# Swapping residues in a nanobody against an actinomycete protein

The target was an aminoglycoside phosphotransferase domain-containing protein from Actinomycetes.

Target sequence: MNDQLFGELLAVAASVLPGEDMDGATLARGGSHEVVLLPGRAAVRVARSPTAAAALPRRTELLRRLAGLGLPFTVPVPLSDVTEVAGRTAVALSCAAWLERTAGWEPPAA

Starting nanobody, numbered sequentially along the chain: QVQLVESGGGSVQAGGSLRLSCAASGNTSSLKAMGWFRQGPGKEREGVASIITVGGLPYYTDSVKGRFTISQDNAKNTIYLQMNSLKPEDTAMYFCAGATRYSSGLLLPESYKYWGRGTQVTVSS

Backbone model:
């Protein structure tokens, strides 16, 4: 892993979740996103390309709708708005455990 | 340790409005989410609205969307529930709750650690 890239992505995650401790953070890579994992706490998706960045708001809104249904099973829940920080587009999500195992998964674009 | 105190409950005619408040004290910086839950007679406690404290992002159960608004005042460690267009089925004991971890179940009582004693809301026909 590139230490400079990880450091940059940690700064993005800290900006999206101000007040969260970044101790124990790891980096996972999906097809269209880098994911800063805070195990057992949260995951921050950071788009890897302009195309991924452009799709992120719509995919995040789908997750917001699912969370609002009060479903009895675990899906990722947005903890932040989609945010631009230091030239990167990112969003924080809950449900870090399954994201650690399925880092490339994304909801369908609506 | 966090203490939560609700206020603002009462009786109102259908179509009316009420505003609930929940003041948090103690280790309030530990709260990642806060929410409102309700329990009607003979029913289980259900989620109404919740808010992610770091950015104020709200979530609502379907039956209250467009009628209820959750909000927060971080300077006072307080959340509010503005309830408009009230219906008899909104009659319930309303509880404030606080969570110290992010969870996917933002409207599930199991996700919340701290609870207030509740405030009664009664909506008459």

All structures and binding outcomes here were computed predictions, not measurements.

Variant 1. With V54→Y, Y102→R and L106→D in place, the starting baseline was predicted to remain by far the better binder. The original side chains had rested against the target: V54 on L17 and P18, Y102 on E20 and L79, and L106 on V77. The variant could not be placed reliably. Putting charges beside greasy surfaces may have hurt, but no single swap could be blamed.

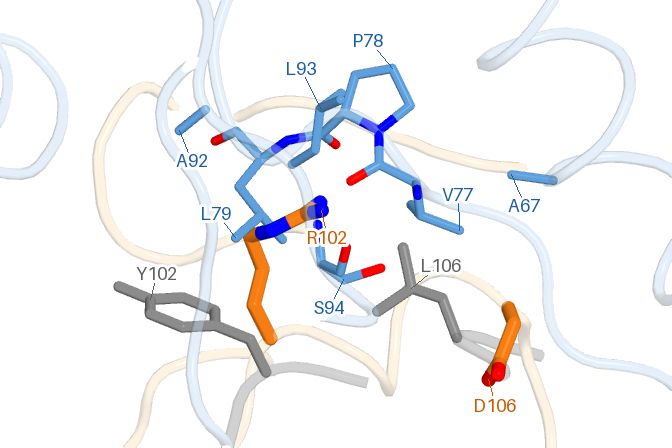
Y102→R and L106→D overlaid on the baseline pose near target V77, P78 and L79, with old side chains gray, new ones orange and target residues blue. In every panel, a dashed line is a polar contact in that particular model; the text follows the consensus of the predictions, so the two can differ.

Variant 2. Carrying Y102→G, the nanobody was predicted to bind far more weakly than the baseline. This tyrosine in the CDR3 binding loop had hydrogen-bonded to target E20 and lain against E20 and L79. With glycine, no dependable binding pose emerged, probably because the ring and its hydroxyl were gone and the loop was floppier.

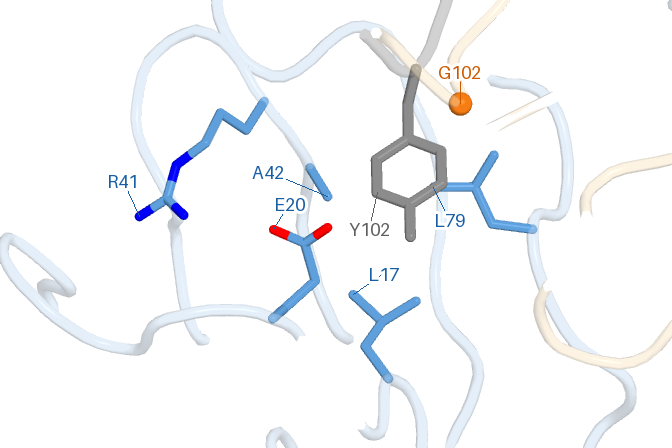
Y102→G overlaid on the baseline pose near target E20, R41, A42 and L79.

Variant 3. The swap was L107→F, and modelled binding improved. Both side chains at this CDR3 position sat against G68 in a target helix. Glycine leaves the backbone exposed, which a flat ring may cover better, though the unchanged contact did not itself explain the gain. This became the baseline.

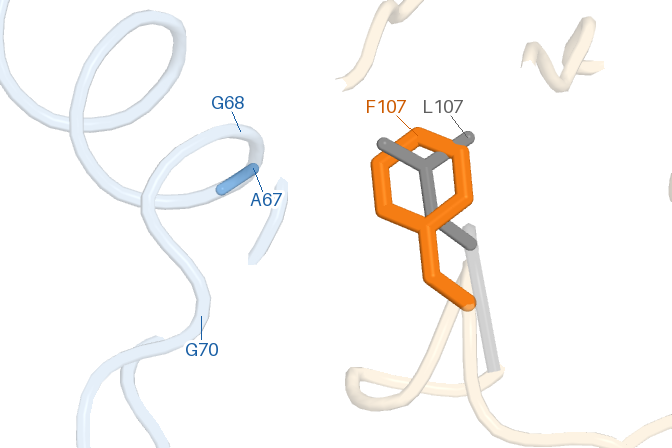
L107→F beside target A67, G68 and G70.

Variant 4. For the V54→L, L57→V and S104→E variant, predicted binding deteriorated sharply. In the CDR2 loop, L54 reached target L17 as well as P18, but shortening L57 gave up target R64, P78 and L79, leaving only S80. In CDR3, E104 lay against target T74, V75 and A96 without serine's hydrogen bonds to V75 and S94. Lost packing or a poorly accommodated charge could have been responsible.

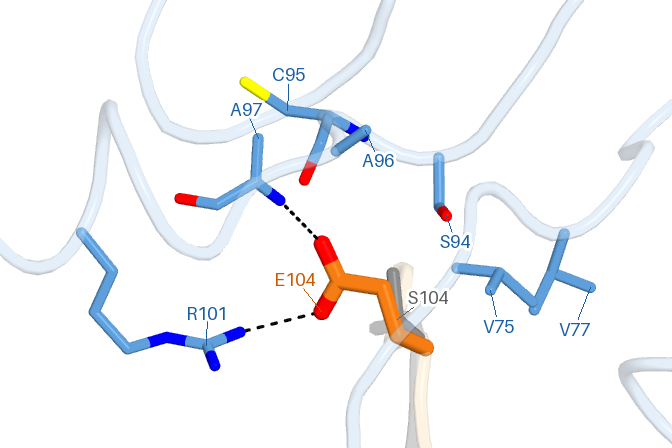
S104→E among target V75, S94 and A96.

Variant 5. With V54→L, Y102→A and S104→I applied, the baseline was expected to be much the stronger binder. The variant had no trustworthy pose, so its contacts were unknown. Alanine removed the ring that had met target E20 and L79, echoing variant 2, while isoleucine could not supply serine's side-chain hydrogen bonds. Their separate costs remained unclear.

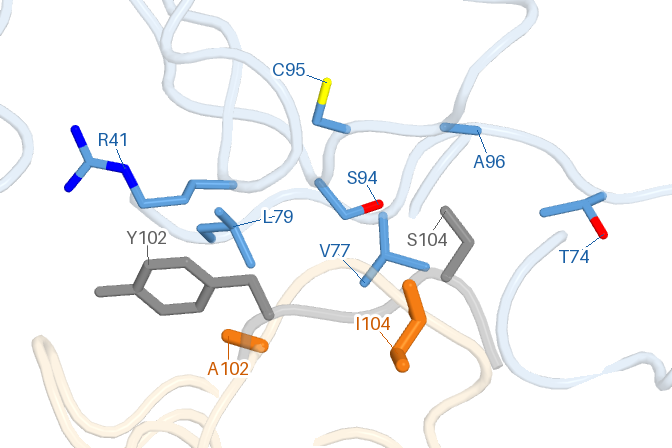
Y102→A and S104→I overlaid on the baseline pose near target R41, T74, L79 and S94.

Variant 6. Carrying K32→R, the nanobody was predicted to bind about as well as the baseline. Lysine in the CDR1 loop had formed a salt bridge with target E20. Arginine kept it and added some packing against the same residue, suggesting that either positive side chain would serve. The swap was not kept.

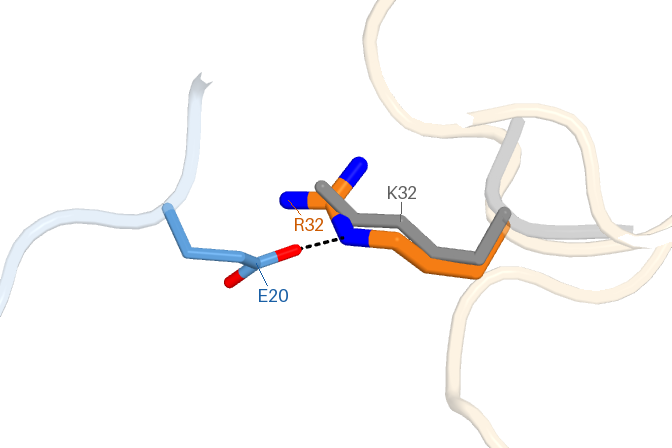
K32→R beside target E20.

Variant 7. The swap was G55→T, and computed binding improved. Glycine at this CDR2 position had made no lasting contact with the target. Threonine hydrogen-bonded to the backbone of target L79 and nestled against L79 and S80. Its hydroxyl and methyl groups probably suited a loop offering both polar backbone and greasy surface. T55 joined F107 in the baseline.

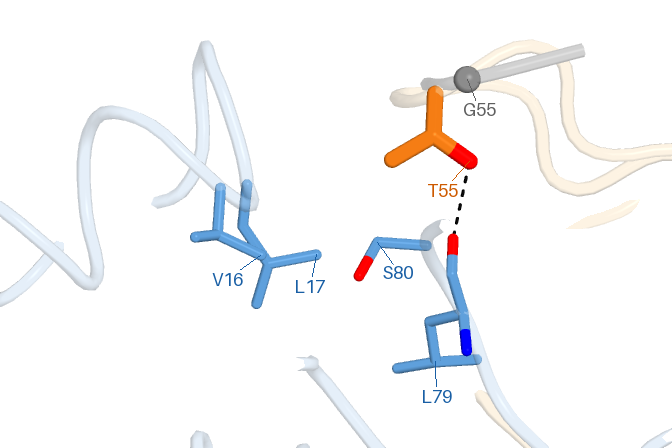
G55→T near target V16, L17, L79 and S80.

Variant 8. For K32→R on the updated baseline, predicted binding was essentially unchanged. Arginine again preserved the salt bridge to target E20 and leaned against that residue, while the nanobody's Y102 picked up a contact with target A42. These additions brought no clear benefit, and lysine stayed.

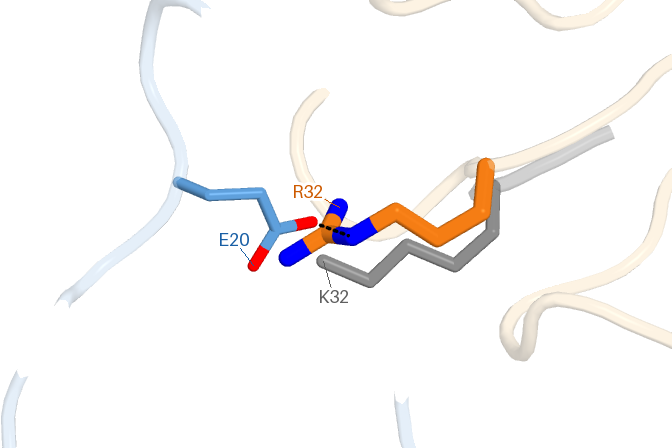
K32→R next to target E20.

Variant 9. With L57→D introduced, the baseline was predicted to be the better binder by a wide margin. This CDR2 leucine had fitted against target R64, P78, L79 and S80, and no reliable pose was found with aspartate. A negative charge might seem attractive near arginine, but the site apparently depended more on leucine's nonpolar bulk.

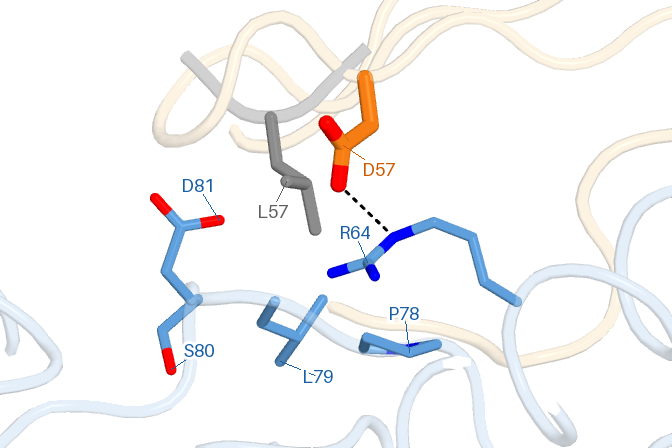
L57→D near target R64, P78, L79 and S80.

Variant 10. Carrying K32→R, V54→K and G105→R, the nanobody was predicted to bind more strongly than the baseline. R32 kept the salt bridge to target E20, though it approached the target's positive R41. K54 traded valine's contacts with target L17 and P18 for packing against G19 and E20, plus a hydrogen bond to the G19 backbone. In CDR3, R105 grazed target L71 through T74, where glycine had made no steady contact, and Y102 gained target A42.

Since K32→R alone had been neutral, the other swaps were likelier contributors, though neither was isolated. All three entered the baseline.

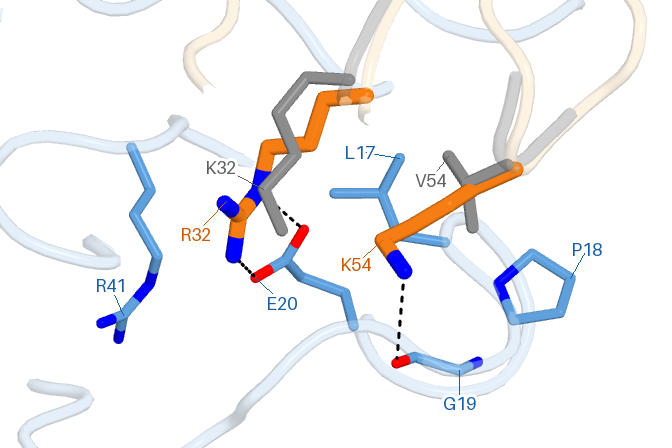
V54→K and K32→R near target P18, G19, E20 and R41.

Variant 11. The swap was L57→R, and modelled binding worsened. Arginine gained a salt bridge to target D81, but lost leucine's contact with P78 and brought positive charge close to R64. The nanobody's neighbouring P58 also lost its backbone hydrogen bond to target R64. Those costs seemingly outweighed the new charge pair, so leucine stayed.

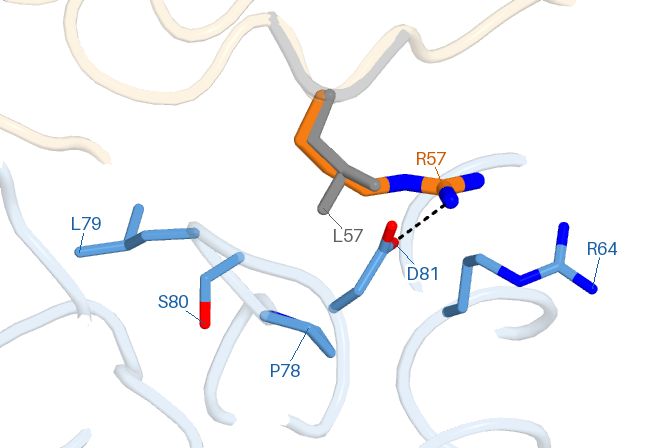
L57→R among target R64, P78 and D81.

Variant 12. For the K54→Y variant, predicted binding fell steeply. Lysine had lain along target G19 and E20 and hydrogen-bonded to the backbone there, whereas tyrosine yielded no convincing pose. Since valine had also been workable at this position, the trouble was plausibly the broad, rigid ring, which variant 1 had carried too.

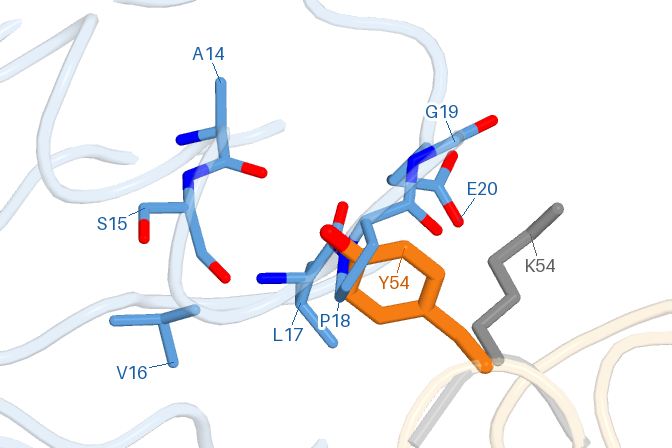
K54→Y overlaid on the baseline pose near target L17, P18, G19 and E20.

Variant 13. With S104→A in place, the baseline was roughly matched in predicted binding. Alanine stayed against target T74 but gave up serine's hydrogen bonds to the V75 backbone and S94. Those bonds apparently added little overall, perhaps because water could satisfy the same groups. The baseline kept serine.

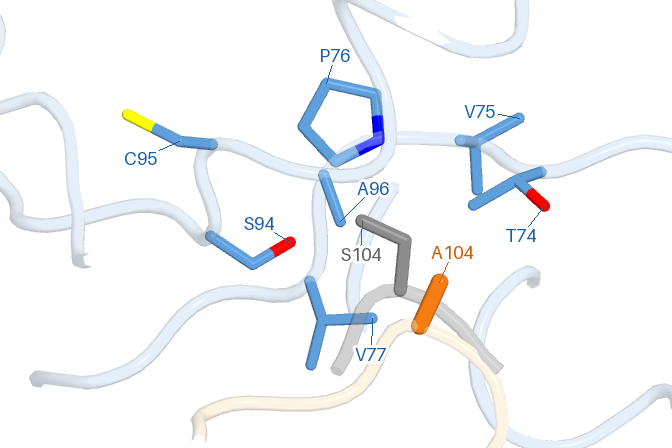
S104→A beside target T74, V75 and S94.

Variant 14. Carrying R32→K, L57→F and S103→L, the nanobody was expected to bind more weakly than the baseline. K32 retained the salt bridge to target E20, while F57 reached target D81 but lost P78. In CDR3, S103 had only brushed target V77 and S94; now the backbone of L103 hydrogen-bonded to S94, and the nanobody's S104 gained a backbone-to-backbone bond with target V75. A poorer fit at position 57 may have outweighed these gains, though the swaps were not separated.

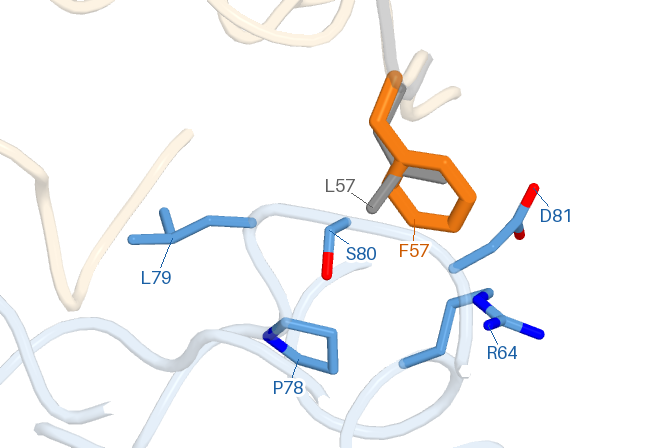
L57→F near target R64, P78, L79 and D81.

Variant 15. The swaps were L57→V, L106→F and F107→V, and computed binding worsened. V57 lost target R64 and P78, F106 added target L79 to its V77 contact, and V107 gave up a light touch on target A67 and G68. Elsewhere, the nanobody's P58 lost its hydrogen bond to target R64, Y59 its packing on target A67, and Y102 its packing on target E20. The shorter valines may have loosened the wider interface.

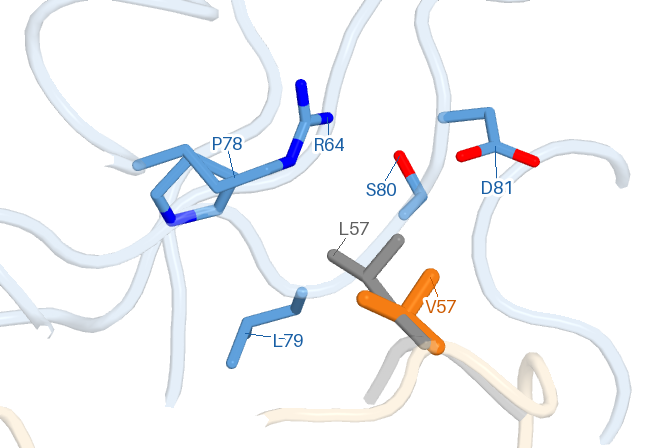
L57→V near target R64, P78, L79 and S80.

Variant 16. For the R105→N variant, predicted binding stayed about level. Asparagine replaced arginine's glancing contacts with a hydrogen bond to the backbone of target L71, while the nanobody's S104 lost its bonds to target V75 and S94. Arginine therefore seemed dispensable here, but the baseline was left unchanged.

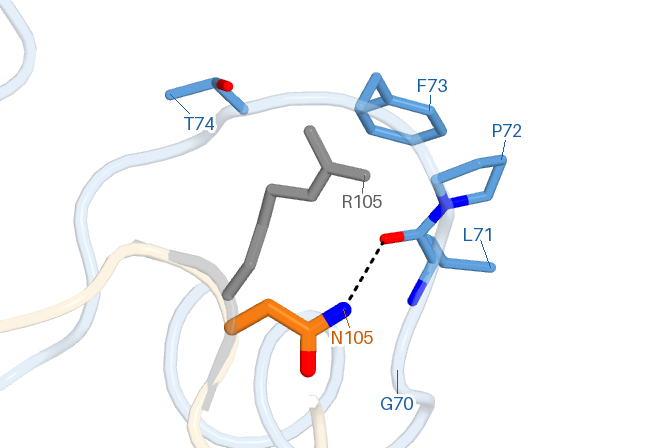
R105→N beside target L71, P72, F73 and T74.

The best design overall was variant 10, which carried K32→R, V54→K, G55→T, G105→R and L107→F and was predicted to bind far better than the starting nanobody.

Final sequence: QVQLVESGGGSVQAGGSLRLSCAASGNTSSLRAMGWFRQGPGKEREGVASIITKTGLPYYTDSVKGRFTISQDNAKNTIYLQMNSLKPEDTAMYFCAGATRYSSRLFLPESYKYWGRGTQVTVSS

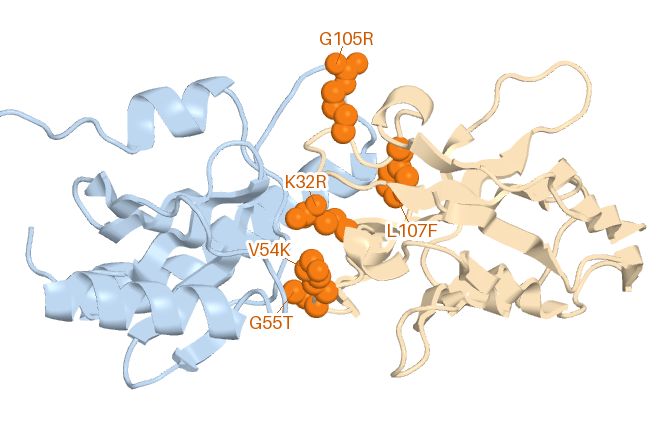
The final complex, with the target pale blue, the nanobody pale orange and side chains changed from the start shown as orange spheres.

The predictions favored a binder that packed closely around the target loop from V77 to S80. The nanobody's I52, T55, L57, Y59, Y102 and L106 all met this stretch, while its P58 backbone held target R64. The clearest preferences were for leucine at 57, where every variant with a replacement fared worse, and tyrosine at 102, spanning target E20 and L79. Threonine at 55 and phenylalanine at 107 each improved predicted binding on their own.

Around that core, either lysine or arginine at binder position 32 paired with target E20, and slender, flexible lysine at 54 belonged to the best combination. Position 104 accepted small serine or alanine, and 105 accepted arginine or asparagine. The predictions disfavored charge at 57, tyrosine at 54 and stripping the side chain from 102. Larger residues at 104 appeared only in much poorer combinations, and new hydrogen bonds or salt bridges did not rescue variants that gave up leucine's fit at 57.